The binder covers a mostly helical surface on its target, a Roadblock/LAMTOR2 domain-containing protein from Verrucomicrobiae. Acidic, polar and aromatic side chains line this helical stretch, and the neighbouring strands add a hydrophobic patch.

Target sequence: MNPQILSSSLAALRHTGSVFGVLLTKGREVLHQDTALPDDRLAELVANLDDIAYYFEQEKRRPDQISFGYDGGNLLLFLRGDLRLLLLHHQVDEVDDLAAAATGFLKDHAMSALVEQWALERSSA

The binder is a nanobody of 126 residues, numbered sequentially rather than by an antibody scheme.

Starting sequence: EVQLQASGGGLVQAGGSLRLSCAASGRTFGIIASAWFRQAPGKEREFVTAIFWLAGIASYTDSVKGRFTISRDNAKNTVYLEMNSLKPEDTAVYYCATLTRSRRKSLSDEERYDYWGQGTQVTVSS

Backbone model:
Amino acid sequence: MNPQILSSSLAALRHTGSVFGVLLTKGREVLHQDTALPDDRLAELVANLDDIAYYFEQEKRRPDQISFGYDGGNLLLFLRGDLRLLLLHHQVDEVDDLAAAATGFLKDHAMSALVEQWALERSSA
Amino acid sequence: EVQLQASGGGLVQAGGSLRLSCAASGRTFGIIASAWFRQAPGKEREFVTAIFWLAGIASYTDSVKGRFTISRDNAKNTVYLEMNSLKPEDTAVYYCATLTRSRRKSLSDEERYDYWGQGTQVTVSS
């Protein structure tokens, strides 16, 4: 398994459209972050995303993606089990293009296995 | 620490409207969600509504859906509850609460909320 493939795919997402931040988590564990957020703001964001994901896990409707605005940009959140991918972006009209790119990343079965293996390697470091 | 100040309660006739406010102060940069609970005389406190501060996603108990609207103004650190089509059954002390620590519990669970306001009385006359 090659962690460089995962890093390259995440970098490609970071350079798509108006994306200015990428965050990948498994539950509350940060697997990858490429944001300009200070550590305490990143921790707040992760806690918010985990609670939002938990809320939707308790609903009978479980969206695969959620788009919402905040002060300073837009958030596009993808949910796959306890894996969460967040894109921060500026241009609201690009959501469909970003969703296609992110779905391609997430549909890669090897990427899911690589993400889990990558998380294990980071935890044992 | 977060301090919460609830206001906007009062006496109103059935069918009327009120707007409650919950202003947060102190260490407000970590608030995940805010909620309103209410307690009628002789009854247990019950969940009314909650909102996630980041996403603006709201949840409502069934008895208030379509009549009550929760919103937030993050710049003012304030959450609002617009109450329309009020009924005598809505008479209660309304408490706002915030959650600042991630917990895997329902938004309707009182134990999830870290900080509580003093409450504001809403009285709906028939």

Every structure and every effect on binding described here is computed, so treat each as a plausible guess rather than a measurement.

At the start, the binder's CDR1 loop lies against target E44, N48 and D51. CDR2 reaches target I52, Y55, F56 and the strands, while CDR3 meets target R28, D50, D51 and Y54. Each trial makes substitutions in the template, meaning the best design so far.

## Trial 1: positions 55 and 104

With A to L at position 55 and R to H at position 104, predicted binding is weaker than for the template. In CDR2, A55 rests on target F68. In CDR3, R104 forms a salt bridge with target D50 and holds target Y54 through packing and a backbone hydrogen bond. A shorter, mostly neutral histidine would probably give up the salt bridge, but the variant has no reliable pose to confirm this. Neither substitution is kept.

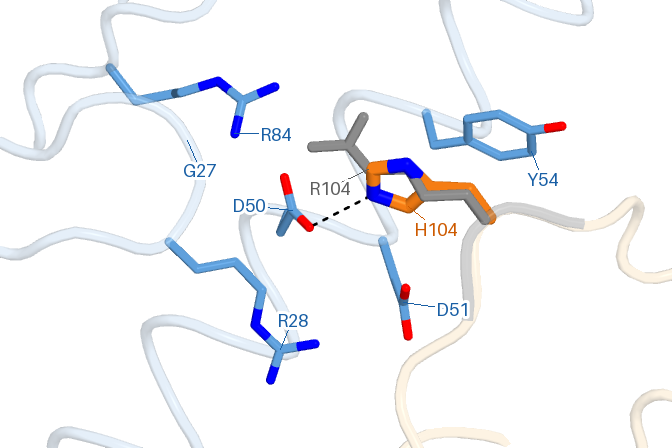
R to H at position 104 near target R28, D50 and Y54, with the old side chain gray, the new one orange and target residues blue. Only one of the repeated predictions is pictured each time, with dashes for its possible hydrogen bonds; the description keeps to bonds found in a majority of the models.

## Trial 2: positions 57, 104 and 106

The variant with I to V at position 57, R to Q at position 104 and S to D at position 106 is predicted to perform worse than the template. Valine trims the CDR2 side chain that meets target F56. In CDR3, glutamine removes the charge paired with target D50, and aspartate adds negative charge where serine only grazed target Y54. Any of these could cost binding, but the new contacts are uncertain. The template stays.

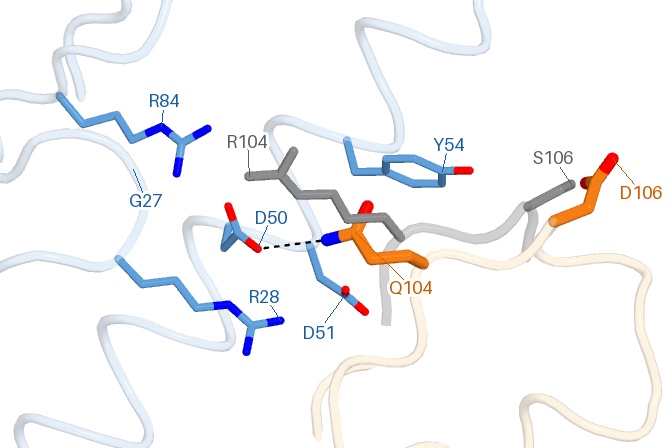
R to Q at position 104 and S to D at position 106, with target R28, D50, D51 and Y54.

## Trial 3: positions 32 and 55

Changing I to M at position 32 and A to L at position 55 seems to hurt predicted binding. In the template, I32 of CDR1 sits against target N48 and D51, and A55 against target F68. Both replacements stay hydrophobic but reach farther. The variant cannot be placed on the target with confidence, so contacts do not explain the loss, and the pair is set aside.

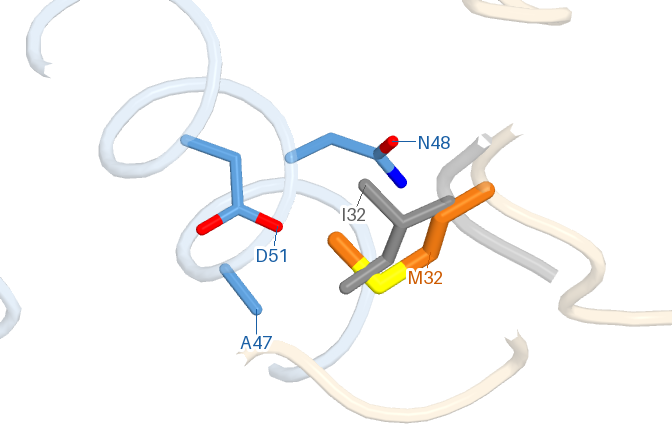
I to M at position 32, beside target A47, N48 and D51.

## Trial 4: positions 31, 52 and 102

With I to Y at position 31, F to P at position 52 and S to T at position 102, computed binding is far weaker. Binder I31 only brushes target N48, but F52 lies across target D51, I52 and Y55, and binder S102 hydrogen-bonds to target R28 and D51. Proline removes an aromatic ring and constrains the CDR2 backbone, making it a likely suspect, although three substitutions and no dependable pose leave the cause open. None is kept.

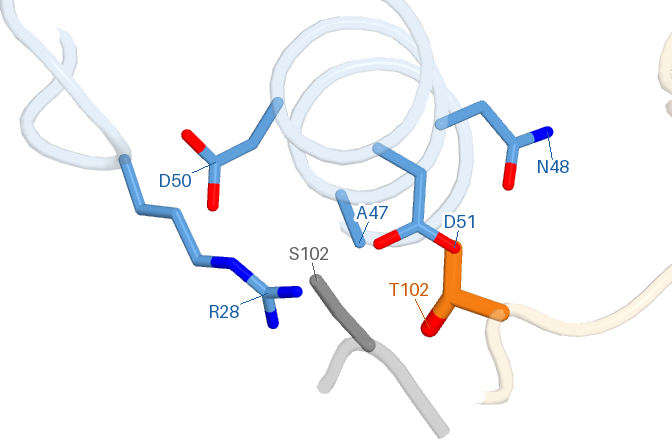
S to T at position 102, among target R28, A47, D50 and D51.

## Trial 5: positions 29, 32 and 55

The variant with F to T at position 29, I to M at position 32 and A to L at position 55 is predicted to outperform the template. In CDR1, F29 leaned on target E44, whereas T29 has no lasting contact. Binder M32 adds target A47 to the earlier contacts, and binder L55 reaches target I52 as well as F68. Meanwhile, binder L54 leaves target F68, and binder S102 loses its hydrogen bond to target D51.

Only position 29 separates this variant from trial 3, so threonine makes the difference in this background. Perhaps removing a bulky ring beside an acidic residue lets the longer side chains settle. All three substitutions enter the template.

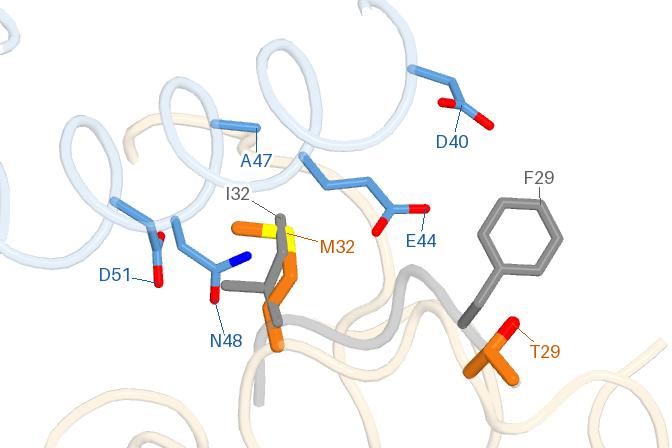
I to M at position 32 and F to T at position 29, with target E44, A47, N48 and D51.

## Trial 6: positions 54, 105 and 107

Together, L to I at position 54, K to R at position 105 and L to D at position 107 seem to hurt modelled binding badly. Binder L54 fits against target N48 and I52, binder K105 skims target Y54, and binder L107 rests on target Y55. No trustworthy pose emerges. Isoleucine's branching near the backbone may spoil the CDR2 fit, and aspartate is a poor substitute for leucine against an aromatic ring. The template is unchanged.

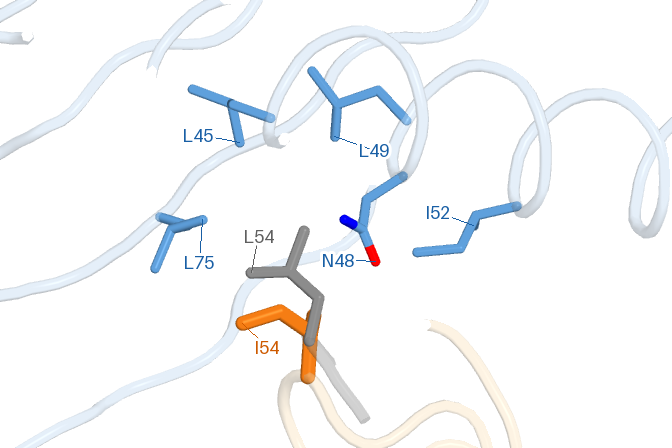
L to I at position 54, laid onto the earlier design's pose, with target L45, N48, L49, I52 and L75.

## Trial 7: position 104

With R to H at position 104 alone, predicted binding is far weaker than for the template. Arginine sits close to the like charges of target R28 and R84, but it also pairs with target D50. Losing that pairing may outweigh any relief from repulsion in this template, though the variant's placement is too uncertain to tell. The substitution is not adopted here.

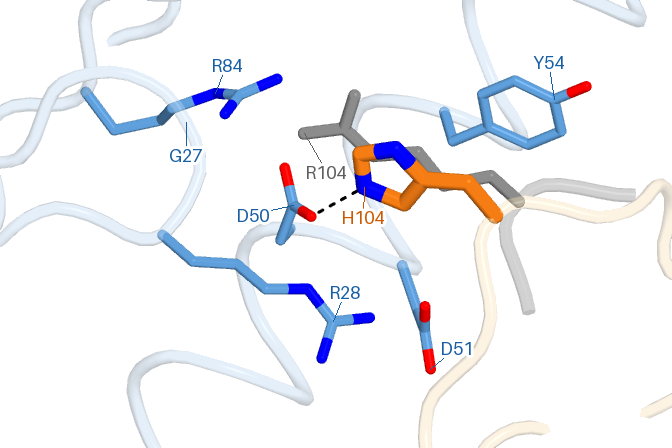
R to H at position 104, with target R28, D50, Y54 and R84.

## Trial 8: positions 54 and 57

The variant with L to F at position 54 and I to F at position 57 is expected to perform far worse. In the template, these CDR2 side chains meet target N48 and I52, and target F56, respectively. Two rigid rings may be too much for spaces that suit aliphatic side chains. Without a credible pose, neither can be blamed alone, and both are dropped.

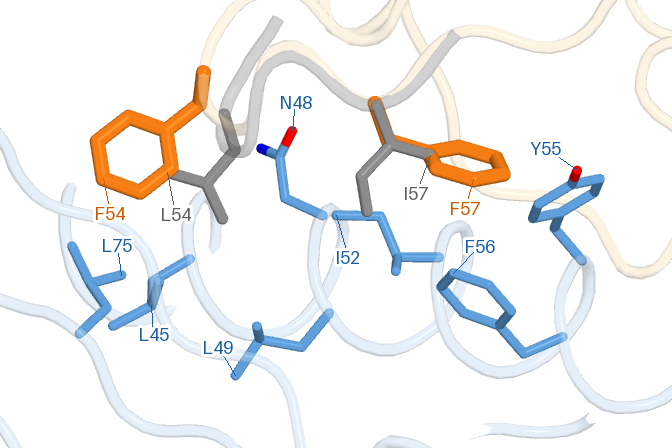
L to F at position 54 and I to F at position 57, laid onto the earlier design's pose near target N48, I52 and F56.

## Trial 9: positions 99 and 104

Combining L to N at position 99 with R to H at position 104 seems to help predicted binding. In CDR3, L99 hardly reached target D51, whereas N99 hydrogen-bonds to it. Binder H104 replaces the salt bridge to target D50 with a hydrogen bond and packing, and retains the contacts with target Y54. Binder S102 also gains a hydrogen bond to the backbone of target D51.

Histidine alone fared much worse on the same template in trial 7, so N99 accounts for the reversal. Plausibly it anchors the loop well enough that arginine is no longer needed. Both substitutions are carried forward.

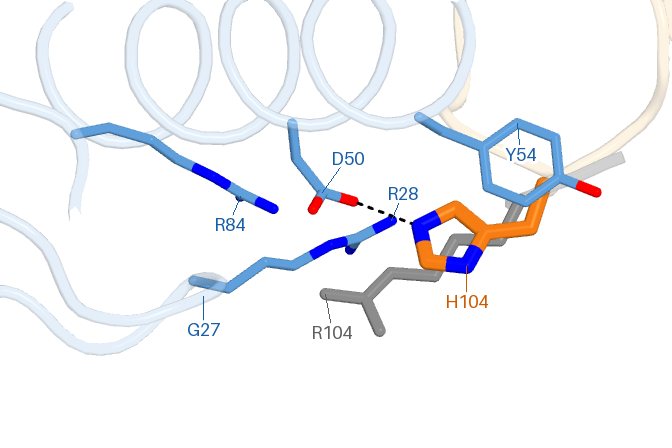
R to H at position 104, shown with target R28, D50, Y54 and R84.

## Trial 10: position 103

With R to N at position 103, computed binding is weaker. Binder R103 only grazes target D51, and asparagine makes no stable contact. The larger change is nearby in CDR3, where N99 and S102 lose their hydrogen bonds to the target's D50 and D51 pair. Arginine may support the loop's shape or its attraction to this acidic patch, and it stays.

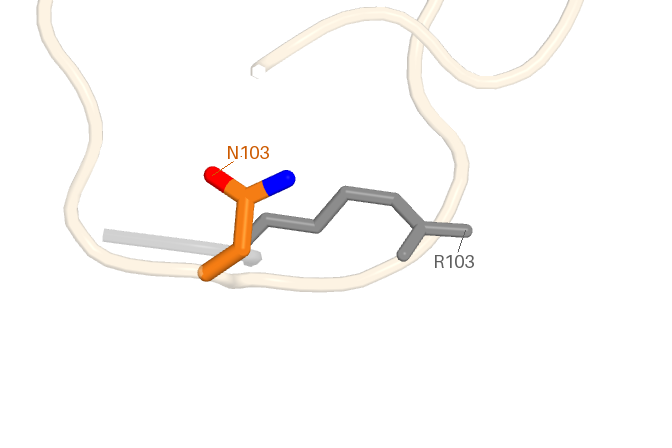
R to N at position 103, with no target residue near enough to draw.

## Trial 11: positions 30, 32 and 54

The variant with G to K at position 30, M to L at position 32 and L to I at position 54 is predicted to perform worse. Position 30 still only brushes target E44, and binder L32 keeps methionine's partners. Binder I54, however, retains target N48 while losing target I52 and L75. That lost hydrophobic packing is the likeliest cause, though it is not isolated. The template stands.

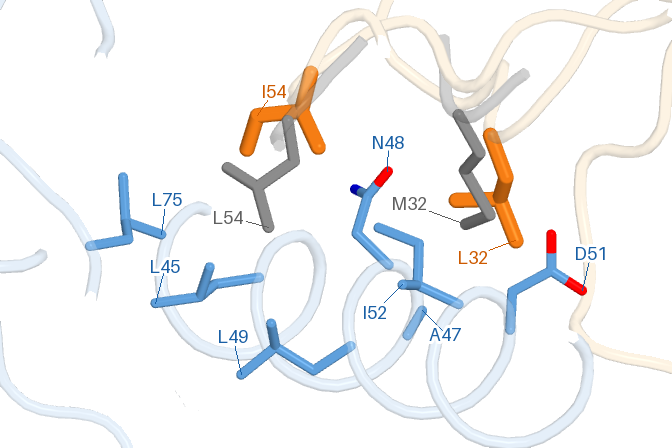
L to I at position 54 and M to L at position 32, with target A47, N48, D51, I52 and L75.

## Trial 12: position 30

Changing G to F at position 30 seems not to matter for predicted binding. The new CDR1 ring lies against target E44, which glycine scarcely reached, and binder S102 gains packing with target D50. Added contact need not bring a benefit, perhaps because a hydrophobic ring gains little beside a carboxylate. Glycine is retained.

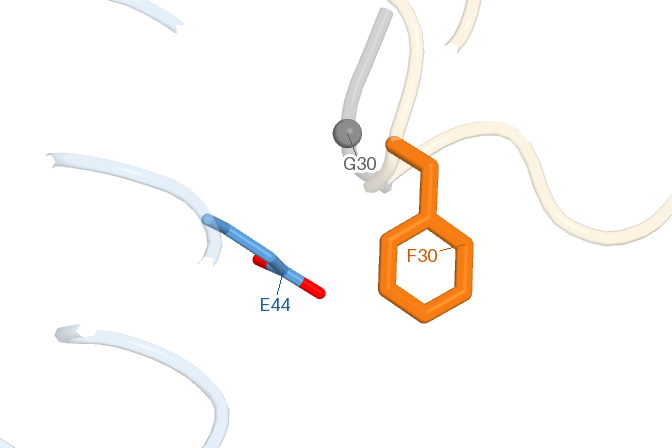
G to F at position 30, beside target E44.

## Trial 13: positions 29, 52 and 55

With T to K at position 29, F to I at position 52 and L to K at position 55, modelled binding is far weaker. Binder T29 is peripheral, near target R41 and E44. By contrast, binder F52 covers target D51, I52 and Y55, and binder L55 nestles against target I52, F68 and L75. Removing the ring and putting a charge into that hydrophobic patch could both be costly, but no reliable pose shows it. All three are discarded.

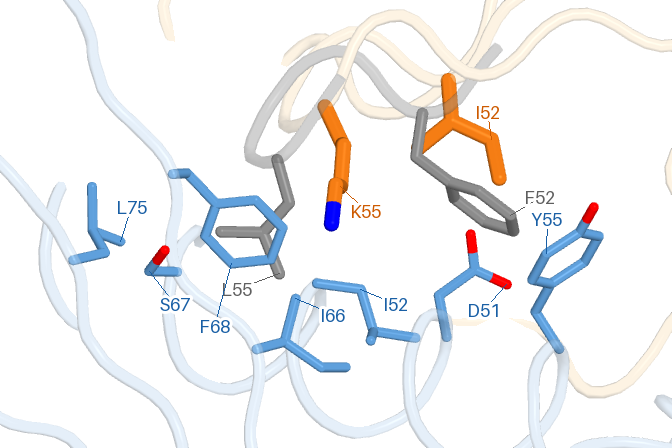
L to K at position 55 and F to I at position 52, with target I52, Y55, F68 and L75.

## Trial 14: positions 59 and 102

The variant with S to G at both positions 59 and 102 is expected to perform worse. Position 59 largely lets go of target Y55, although binder I57 now meets that ring. Binder G102 makes a backbone hydrogen bond to target R28 but lacks serine's bonds to target D50 and D51, and binder N99 loses its bond to target D51 too. Losing the hydroxyl plausibly loosens the CDR3 network. Both serines stay.

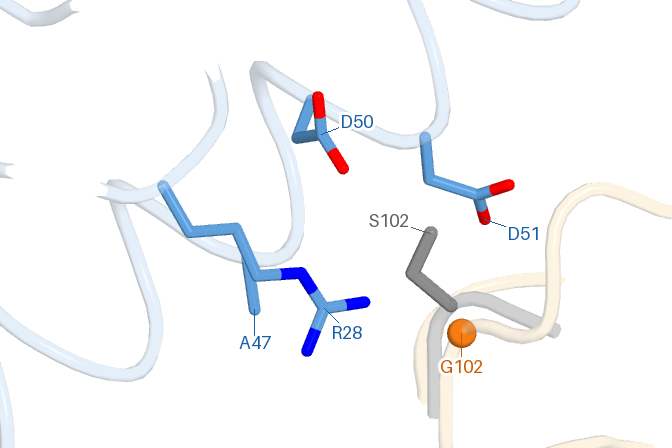
S to G at position 102, with target R28, A47, D50 and D51.

## Trial 15: positions 29 and 54

Pairing T to L at position 29 with L to V at position 54 seems to hurt predicted binding severely. Binder T29 has only glancing contacts, while L54 engages target N48, I52 and L75. Valine is shorter and, like isoleucine, branches early, so it may not reach the hydrophobic residues. The pose is unresolved, and position 29 may contribute as well. Neither is kept.

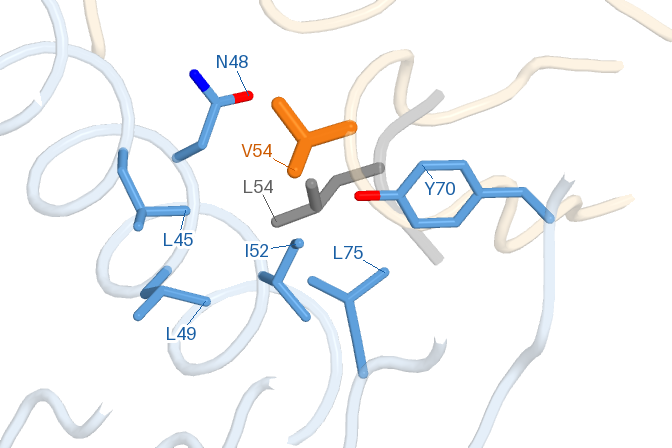
L to V at position 54, with target N48, I52, Y70 and L75.

## Trial 16: position 58

With A to T at position 58, predicted binding is stronger than for the template. Both side chains only skim target Y55, but the neighbouring binder residue I57 now packs against that ring. Threonine favors extended backbones, so it may help indirectly by positioning this part of CDR2. The substitution is kept.

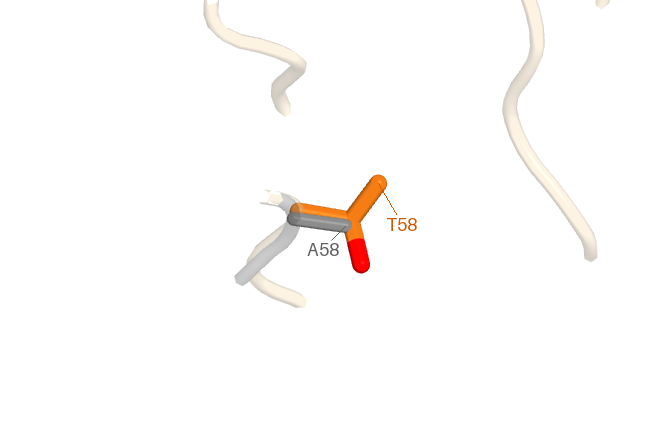
A to T at position 58, with no target residue close enough to show.

## The resulting design

The best design overall comes from trial 16 and is predicted to bind far better than the start. It carries F to T at position 29, I to M at 32, A to L at 55, A to T at 58, L to N at 99 and R to H at 104.

Final sequence: EVQLQASGGGLVQAGGSLRLSCAASGRTTGIMASAWFRQAPGKEREFVTAIFWLLGITSYTDSVKGRFTISRDNAKNTVYLEMNSLKPEDTAVYYCATNTRSRHKSLSDEERYDYWGQGTQVTVSS

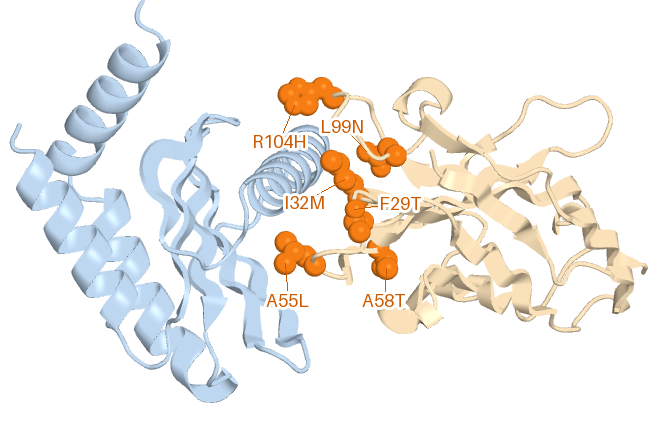
The whole final complex, with the target pale blue, the binder pale orange and side chains that differ from the start as orange spheres.

## What this target wants

The predictions favor a hydrophobic, closely fitted CDR2. Binder F52 covers target D51, I52 and Y55, while leucines at binder positions 54 and 55 fill the patch around target I52 and L75. Binder I57, S59 and L107 surround target Y55, perhaps aided by binder T58, and backbone hydrogen bonds link binder W53 and L54 to target Y70.

Opposite target D50 and D51, they favor hydrogen-bonding side chains in CDR3: N99, S102 and H104, with a salt bridge from R112 and apparent support from R103. In CDR1, they favor a small polar T29, which ends up hydrogen-bonded to target E44, alongside binder M32.

They argue against replacing binder F52 or L54, putting charges at positions 55 or 107, or stripping the serines at 59 and 102, although all of those changes were tried only in combinations. They also argue against separating substitutions that work together: H104 is favored only with N99, and the M32 and L55 pair only with T29.